# Mutating a minibinder against an anti-sigma factor antagonist

The target is an anti-sigma factor antagonist from Actinophytocola.

Target sequence: MVVHIEREIHDFVVLTRVHGELDHDSLDQLRRAFATALALATPPFPLVVDLDGVTFLTSAGLNELYLTDQRARARGVDLRIVATRREVLRPMEITRLTDLLDVRETLQDALSTAVTAKQP

Starting binder sequence: SMKVLAKVYVRIYKILSKYFGDEDPEGVEYFRKLMEFLFRYAMKNPDAFDKVLDAKSDEEFLRRIKDVIAGENPEIEEIFEKIIERVRRSR

The two are predicted to dock like this:
Amino acid sequence: MVVHIEREIHDFVVLTRVHGELDHDSLDQLRRAFATALALATPPFPLVVDLDGVTFLTSAGLNELYLTDQRARARGVDLRIVATRREVLRPMEITRLTDLLDVRETLQDALSTAVTAKQP
Amino acid sequence: SMKVLAKVYVRIYKILSKYFGDEDPEGVEYFRKLMEFLFRYAMKNPDAFDKVLDAKSDEEFLRRIKDVIAGENPEIEEIFEKIIERVRRSR
Repeated sequence: MVVHIEREIHDFVVLTRVHGELDHDSLDQLRRAFATALALATPPFPLVVDLDGVTFLTSAGLNELYLTDQRARARGVDLRIVATRREVLRPMEITRLTDLLDVRETLQDALSTAVTAKQP
Repeated sequence: SMKVLAKVYVRIYKILSKYFGDEDPEGVEYFRKLMEFLFRYAMKNPDAFDKVLDAKSDEEFLRRIKDVIAGENPEIEEIFEKIIERVRRSR
């Protein structure tokens, strides 16, 4: 099984896009990618993690999302999660992680900032 | 303008990723420091970077930015020199 992680910069926002399964086997790669993304993030711009390419989300993946949110808060960085698929949302809802994390329904909304929202 | 600065951010990210690696701690730290400084500088100097995107090479691009900010911050200037040296060594 293969996880694939892409990083982009969109209008000052660090975007991390994850494809595949977020489980114990992908955990090291996921940790490095999220830690790198957080280190690249520049307040006041959020860090965005797009999970719409994720096909399976286990407790290991959920825990890593939780820890990344805690690390982002410690650095004054807002973490935004893009997730619309039931394979991602349902595990997050069952564990109540959707009450903690800032989950957005579209990438456009997740990338939006007050600084860039003033552009025509 | 903010559109120009956004493109500068993307191009600097691509350069650092290309020459240092996508997850290299040194390249990541350089990116963070450069972006923090360039954002503040562009807020005070909104047209400063209008002509840097026309650069024909990664080295020329970096030198144009370094020239724009000359005298403003020795640490940032040194970071640009280190990146430029890495770009040159790779040719």

Every structure and change in binding described here is a computational prediction, not a measurement.

Mutant 1. Binder alanine 6 goes to serine and phenylalanine 39 to tyrosine. The originals rest on target Phe12 and Phe45, respectively. With both mutations in place, predicted binding stays level, so the starting design remains the current lead. Ser6 adds a hydrogen bond to target Asp11 and Tyr39 reaches target Pro44. The new bond may simply replace one to water, for little net gain.

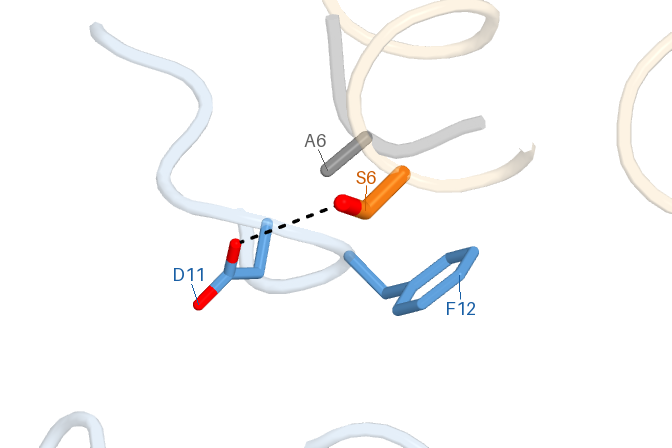
Alanine 6 to serine, with the old side chain gray, the new one orange, and target Asp11 and Phe12 blue. Dashes in these pictures mark polar contacts in a single prediction; the text follows the consensus of the predictions, so the two can differ.

Mutant 2. Leucine 5, which leans on target Phe12, goes to tyrosine, and methionine 35, which grazes target Thr42, to isoleucine. The predicted effect is strongly unfavorable for binding. Both new residues keep the same partners, and binder Tyr9 even gains target Ile9, so the contacts do not explain the loss.

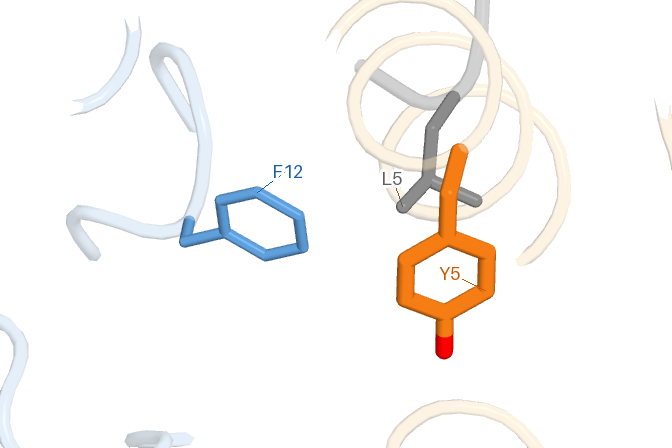
Leucine 5 to tyrosine, beside target Phe12.

Mutant 3. Leucine 5, on target Phe12, goes to glutamate, and glutamate 23 to aspartate. Glu23 forms salt bridges with target Arg7 and Arg32 and lies against target Thr36. Modelled binding deteriorates sharply. Asp23 keeps only the bridge to Arg7, probably because it is one carbon shorter. Glu5 puts a charge against the nonpolar Phe12 ring, which may also be costly.

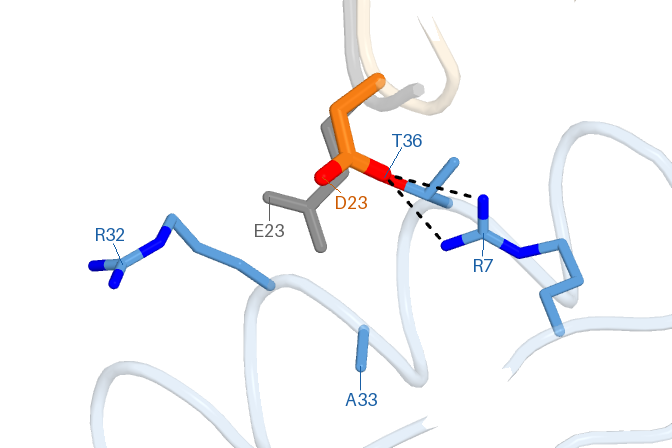
Glutamate 23 to aspartate, with target Arg7, Arg32 and Thr36.

Mutant 4. Alanine 6, next to target Phe12, goes to lysine, and phenylalanine 31, against target Leu40, to leucine. With these in place, predicted binding falls steeply. The binder has no reliable placement, so its contacts cannot be read. Crowding at position 6 and the missing ring at 31 are both plausible causes.

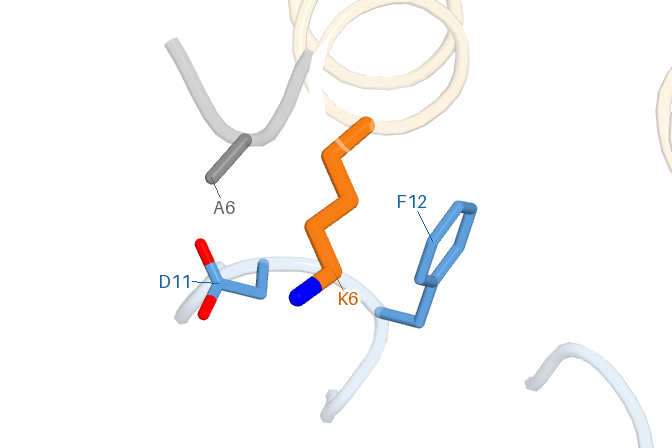
Alanine 6 to lysine, near target Asp11 and Phe12.

Mutant 5. Leucine 5 goes to tryptophan and valine 28 to isoleucine. Leu5 touches target Phe12, while Val28 sits on target Ala39 and Leu40. The computed effect is highly unfavorable, and the binding arrangement becomes uncertain. Both replacements are hydrophobic but larger, so one or both may fit poorly.

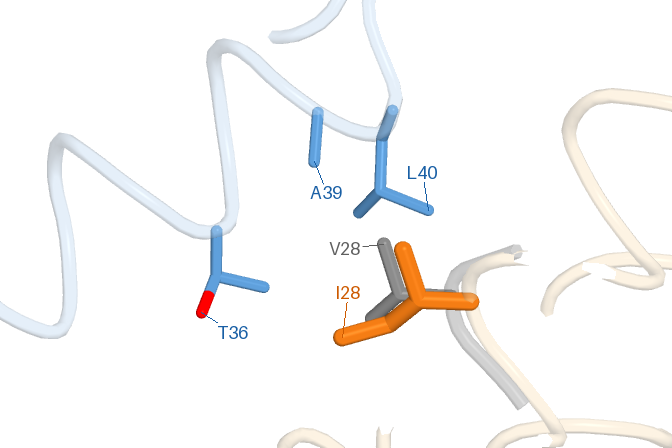
Valine 28 to isoleucine, with target Thr36, Ala39 and Leu40.

Mutant 6. In the binder's loop, aspartate 22 goes to threonine and glutamate 23 to leucine. Both acids pair with target Arg7, and Glu23 also with target Arg32. Predicted binding deteriorates. Thr22 only brushes target Arg7 and Thr36, and Leu23 only Thr36. Neutral side chains cannot form salt bridges, which likely accounts for the drop.

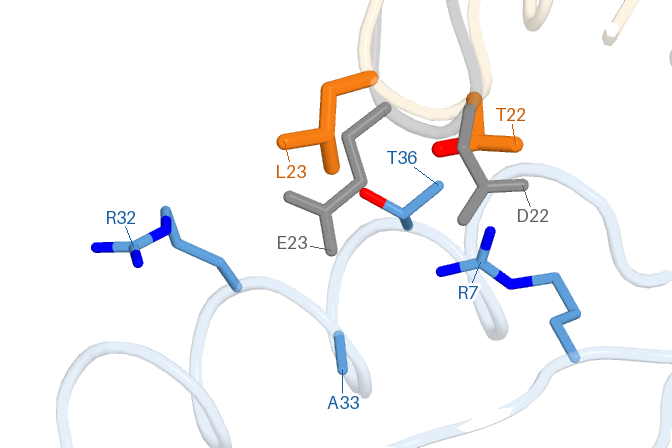
Aspartate 22 to threonine and glutamate 23 to leucine, with target Arg7, Arg32 and Thr36.

Mutant 7. Tyrosine 9, against target Phe12, goes to threonine, and valine 10, against target Ile9, to lysine. With the pair in place, predicted binding rises, and this becomes the current lead. Thr9 still touches Phe12, and Lys10 forms a salt bridge with target Glu8. Elsewhere, binder Tyr13 gains a hydrogen bond to target Arg7 and contact with target Leu40, and binder Met35 meets Phe12, though Glu23 loses its bridge to Arg7. The new charge pair is a plausible contributor, but the two mutations' effects cannot be separated.

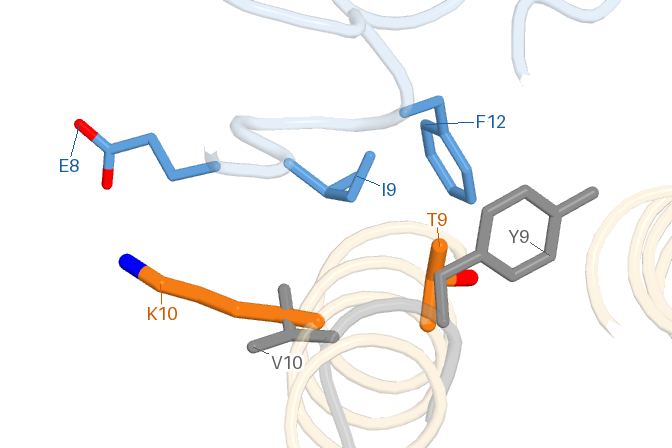
Tyrosine 9 to threonine and valine 10 to lysine, with target Glu8, Ile9 and Phe12.

Mutant 8. Glutamate 23, still paired with target Arg32, goes to tyrosine. The binder's own arginine 32, which skims target Ala39 and Arg75, goes to leucine. The predicted effect is very unfavorable, and no dependable complex emerges. Losing the loop's salt bridge would fit the earlier results at position 23, although the second mutation may contribute.

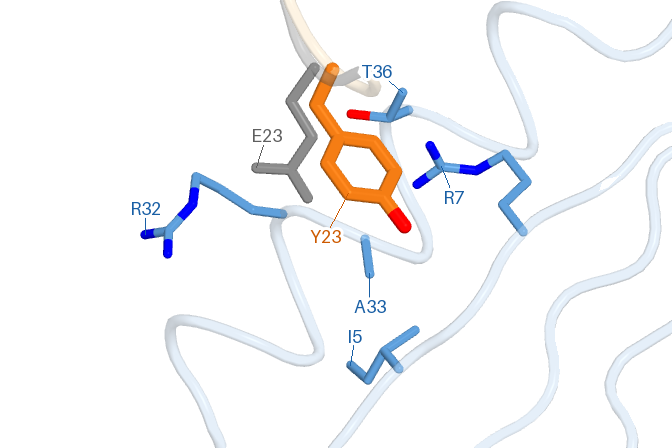
Glutamate 23 to tyrosine, overlaid on the earlier design's pose, near target Arg7, Arg32 and Thr36.

Mutant 9. Tyrosine 13 goes to lysine and methionine 35 to phenylalanine. Tyr13 spans target Arg7, Ile9 and Leu40, and Met35 touches target Phe12. Computed binding deteriorates greatly, leaving the binder's position unclear. Lysine removes a well-connected ring and would bring positive charge near Arg7, while phenylalanine may be too rigid to stand in for methionine.

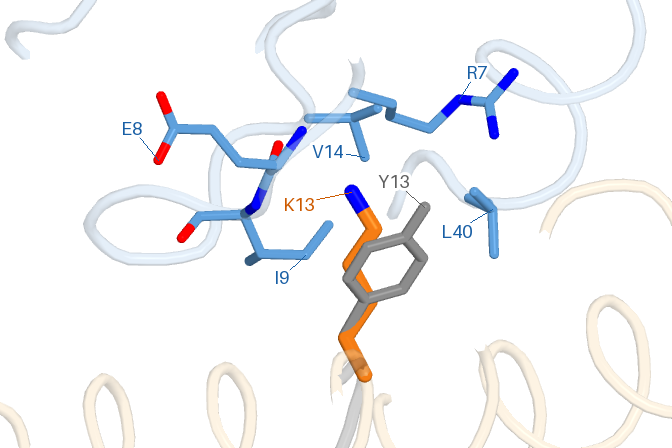
Tyrosine 13 to lysine, overlaid on the earlier design's pose, near target Arg7, Ile9 and Leu40.

Mutant 10. Alanine 6, on target Phe12, goes to glycine, and lysine 10, the partner of target Glu8, to isoleucine. With these in place, predicted binding falls a long way. Gly6 hardly reaches the target, Ile10 trades the salt bridge for contact with target Ile9, and binder Tyr13 leaves target Leu40. Both the lost charge and glycine's tendency to loosen helices could matter.

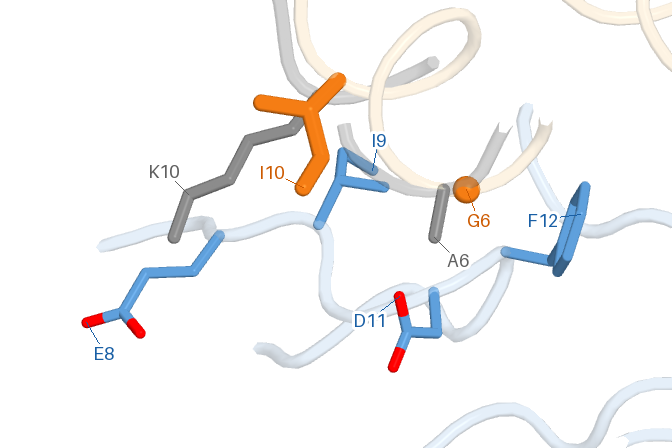
Lysine 10 to isoleucine and alanine 6 to glycine, with target Glu8, Ile9, Asp11 and Phe12.

Mutant 11. Lysine 10, bridged to target Glu8, goes to methionine, and glutamate 36, in marginal contact with target Thr42, to lysine. The expected effect is unfavorable for binding. Met10 merely grazes target Ile9, and Lys36 finds no lasting partner. Methionine offers similar length without the charge, suggesting that the charge is what makes Lys10 useful.

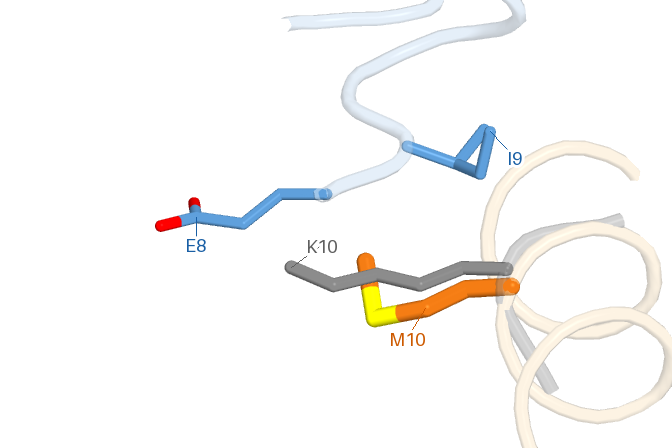
Lysine 10 to methionine, beside target Glu8 and Ile9.

Mutant 12. Tyrosine 13 goes to leucine and phenylalanine 31 to tyrosine. Both originals contact target Ile9 and Leu40, and Tyr13 also hydrogen-bonds to target Arg7. Modelled binding deteriorates severely. Leu13 loses Arg7, Tyr31 keeps only Leu40, and binder Lys10 parts from target Glu8. Leucine cannot supply the hydrogen bond, and a hydroxyl at 31 may be ill suited to this greasy patch.

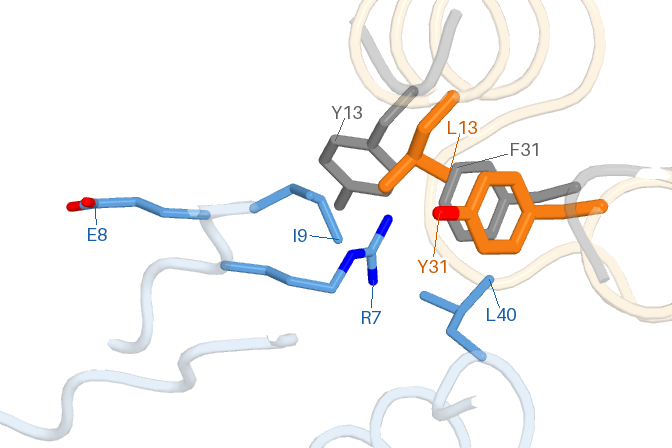
Tyrosine 13 to leucine and phenylalanine 31 to tyrosine, with target Arg7, Glu8, Ile9 and Leu40.

Mutant 13. Alanine 6, beside target Phe12, goes to methionine, and phenylalanine 39, now on target Phe45 and Val115, to tyrosine. With both in place, predicted binding falls sharply. Met6 lies against target Asp11 instead, and Tyr39 touches Phe12 and Phe45. Binder Lys10 loses its salt bridge and Tyr13 its hydrogen bond, hinting that bulk at position 6 displaces the first helix.

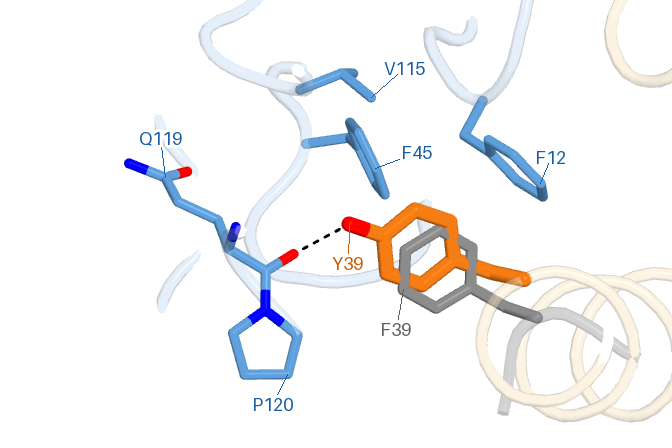
Phenylalanine 39 to tyrosine, with target Phe12, Phe45 and Val115.

Mutant 14. Valine 28, on target Ala39 and Leu40, goes to alanine, and phenylalanine 31, on target Ile9 and Leu40, to isoleucine. The computed effect is heavily unfavorable, with no trustworthy bound structure. Shrinking both side chains probably leaves too little hydrophobic surface to cover Leu40.

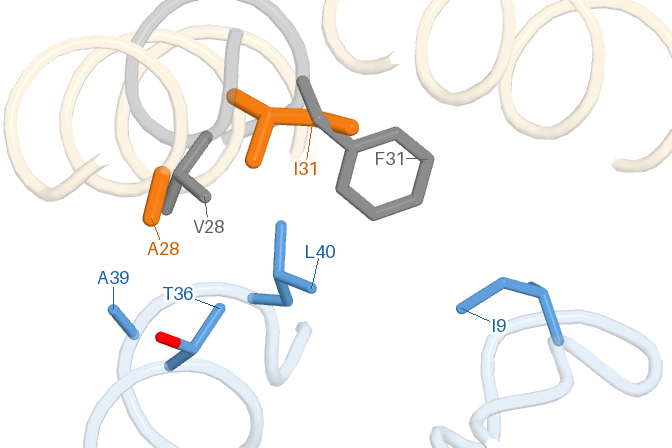
Valine 28 to alanine and phenylalanine 31 to isoleucine, with target Ile9, Ala39 and Leu40.

Mutant 15. Threonine 9, touching target Phe12, goes to leucine, and phenylalanine 39, touching target Phe45 and Val115, to tyrosine. Predicted binding improves, making this the current lead. Leu9 stays on Phe12, and Tyr39 contacts both Phe12 and Phe45, so the pair may enclose the Phe12 ring more fully. Tyr39 brings no predicted gain in its other pairings, which points toward Leu9, but neither mutation is tested alone.

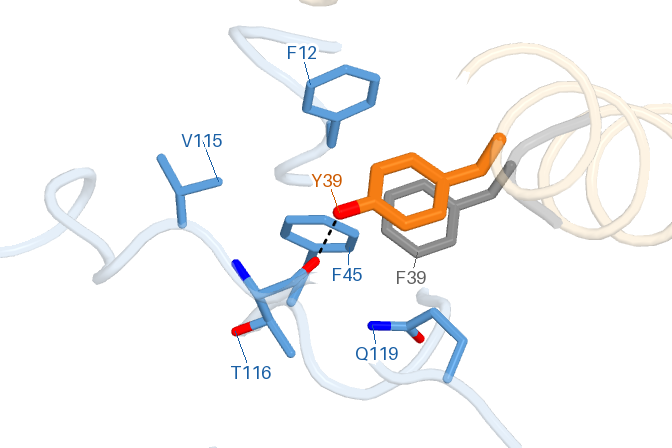
Phenylalanine 39 to tyrosine, among target Phe12, Phe45, Val115 and Thr116.

Mutant 16. Leucine 9, on target Phe12, goes to lysine, and phenylalanine 31, on target Ile9 and Leu40, to methionine. With these in place, predicted binding falls steeply. Lys9 hydrogen-bonds to target Thr42 and the backbone of Phe12 and Leu40, while Met31 retains only Leu40. Among other shifts, binder Lys10 loses target Glu8 and binder Val28 loses target Ala39. The new bonds probably cannot repay the cost of lost packing and a charge in nonpolar surroundings.

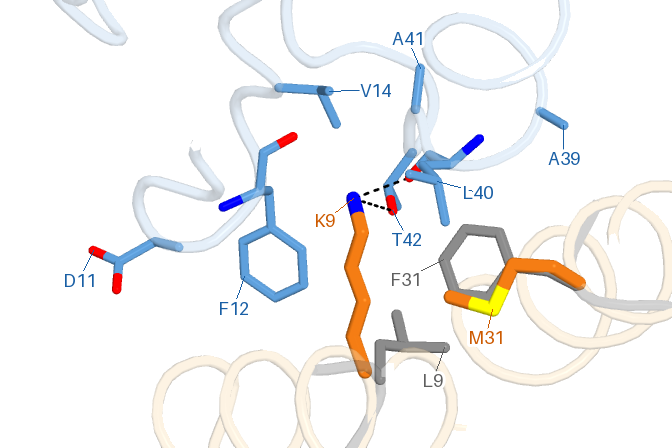
Leucine 9 to lysine and phenylalanine 31 to methionine, with the old binder overlaid on the new pose, near target Phe12, Leu40 and Thr42.

Mutant 17. Lysine 3 goes to arginine and isoleucine 69 to valine. Neither original has a stable contact with the target. The predicted effect is neutral for binding, and the current lead is kept. The replacements make no steady contacts either, as seems natural for conservative changes outside the interface.

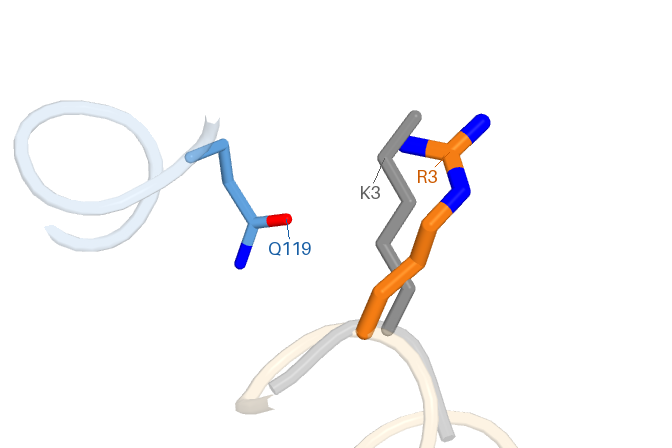
Lysine 3 to arginine, with target Gln119.

Mutant 18. Isoleucine 12 goes to leucine and serine 90 to asparagine, at two binder positions with no consistent target partner. Modelled binding remains comparable, and the mutations are not carried forward. Neither new residue engages the target, which likely explains the indifference.

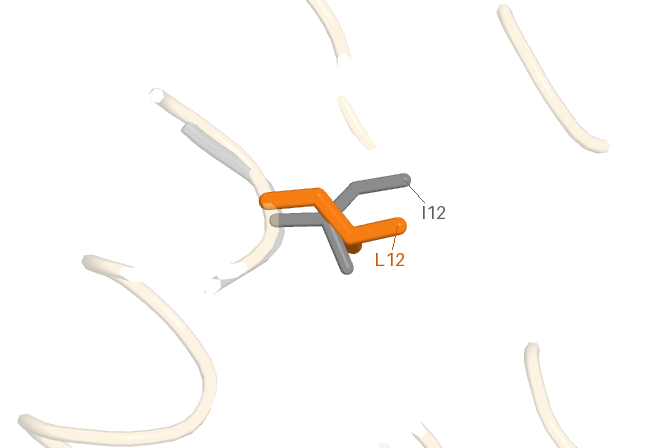
Isoleucine 12 to leucine, with no target residue near enough to show.

The best design overall is mutant 15, predicted to bind far better than the start. Its net mutations are tyrosine 9 to leucine, valine 10 to lysine and phenylalanine 39 to tyrosine.

Final binder sequence: SMKVLAKVLKRIYKILSKYFGDEDPEGVEYFRKLMEFLYRYAMKNPDAFDKVLDAKSDEEFLRRIKDVIAGENPEIEEIFEKIIERVRRSR

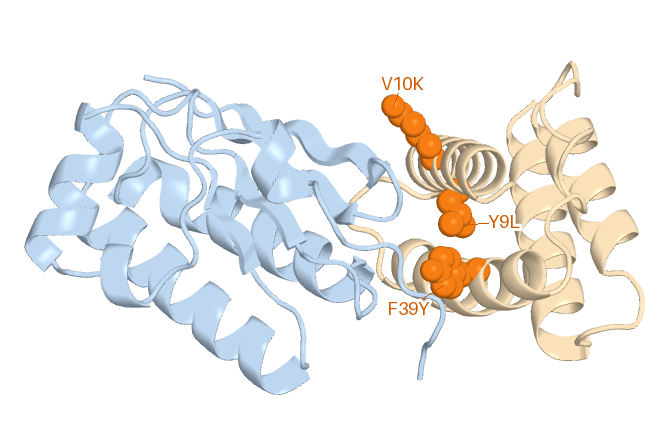
The final complex, with the target pale blue, the binder pale orange and side chains that differ from the start as orange spheres.

So what does this target want? Every mutant carries two changes, so preferences at single positions are inferences. The predictions favor a largely hydrophobic collar around target Phe12, made of binder Met2, Leu5, Ala6, Leu9, Met35 and Tyr39, with the last two also covering target Phe45. Position 6 seems to need a small side chain, alanine or serine. A second patch, target Ile9, Ala39 and Leu40, is best served by binder Val28, Phe31 and Tyr13, whose side chain combines a broad ring with the ability to hydrogen-bond.

Around these patches, the predictions favor complementary charges: binder Lys10 for target Glu8, Asp22 for target Arg7, and the longer Glu23 for target Arg32. They argue against neutralizing those residues, placing a charge at binder position 5, 9 or 13, putting large rings at 5, using glycine or a long side chain at 6, resizing Val28 or replacing Phe31.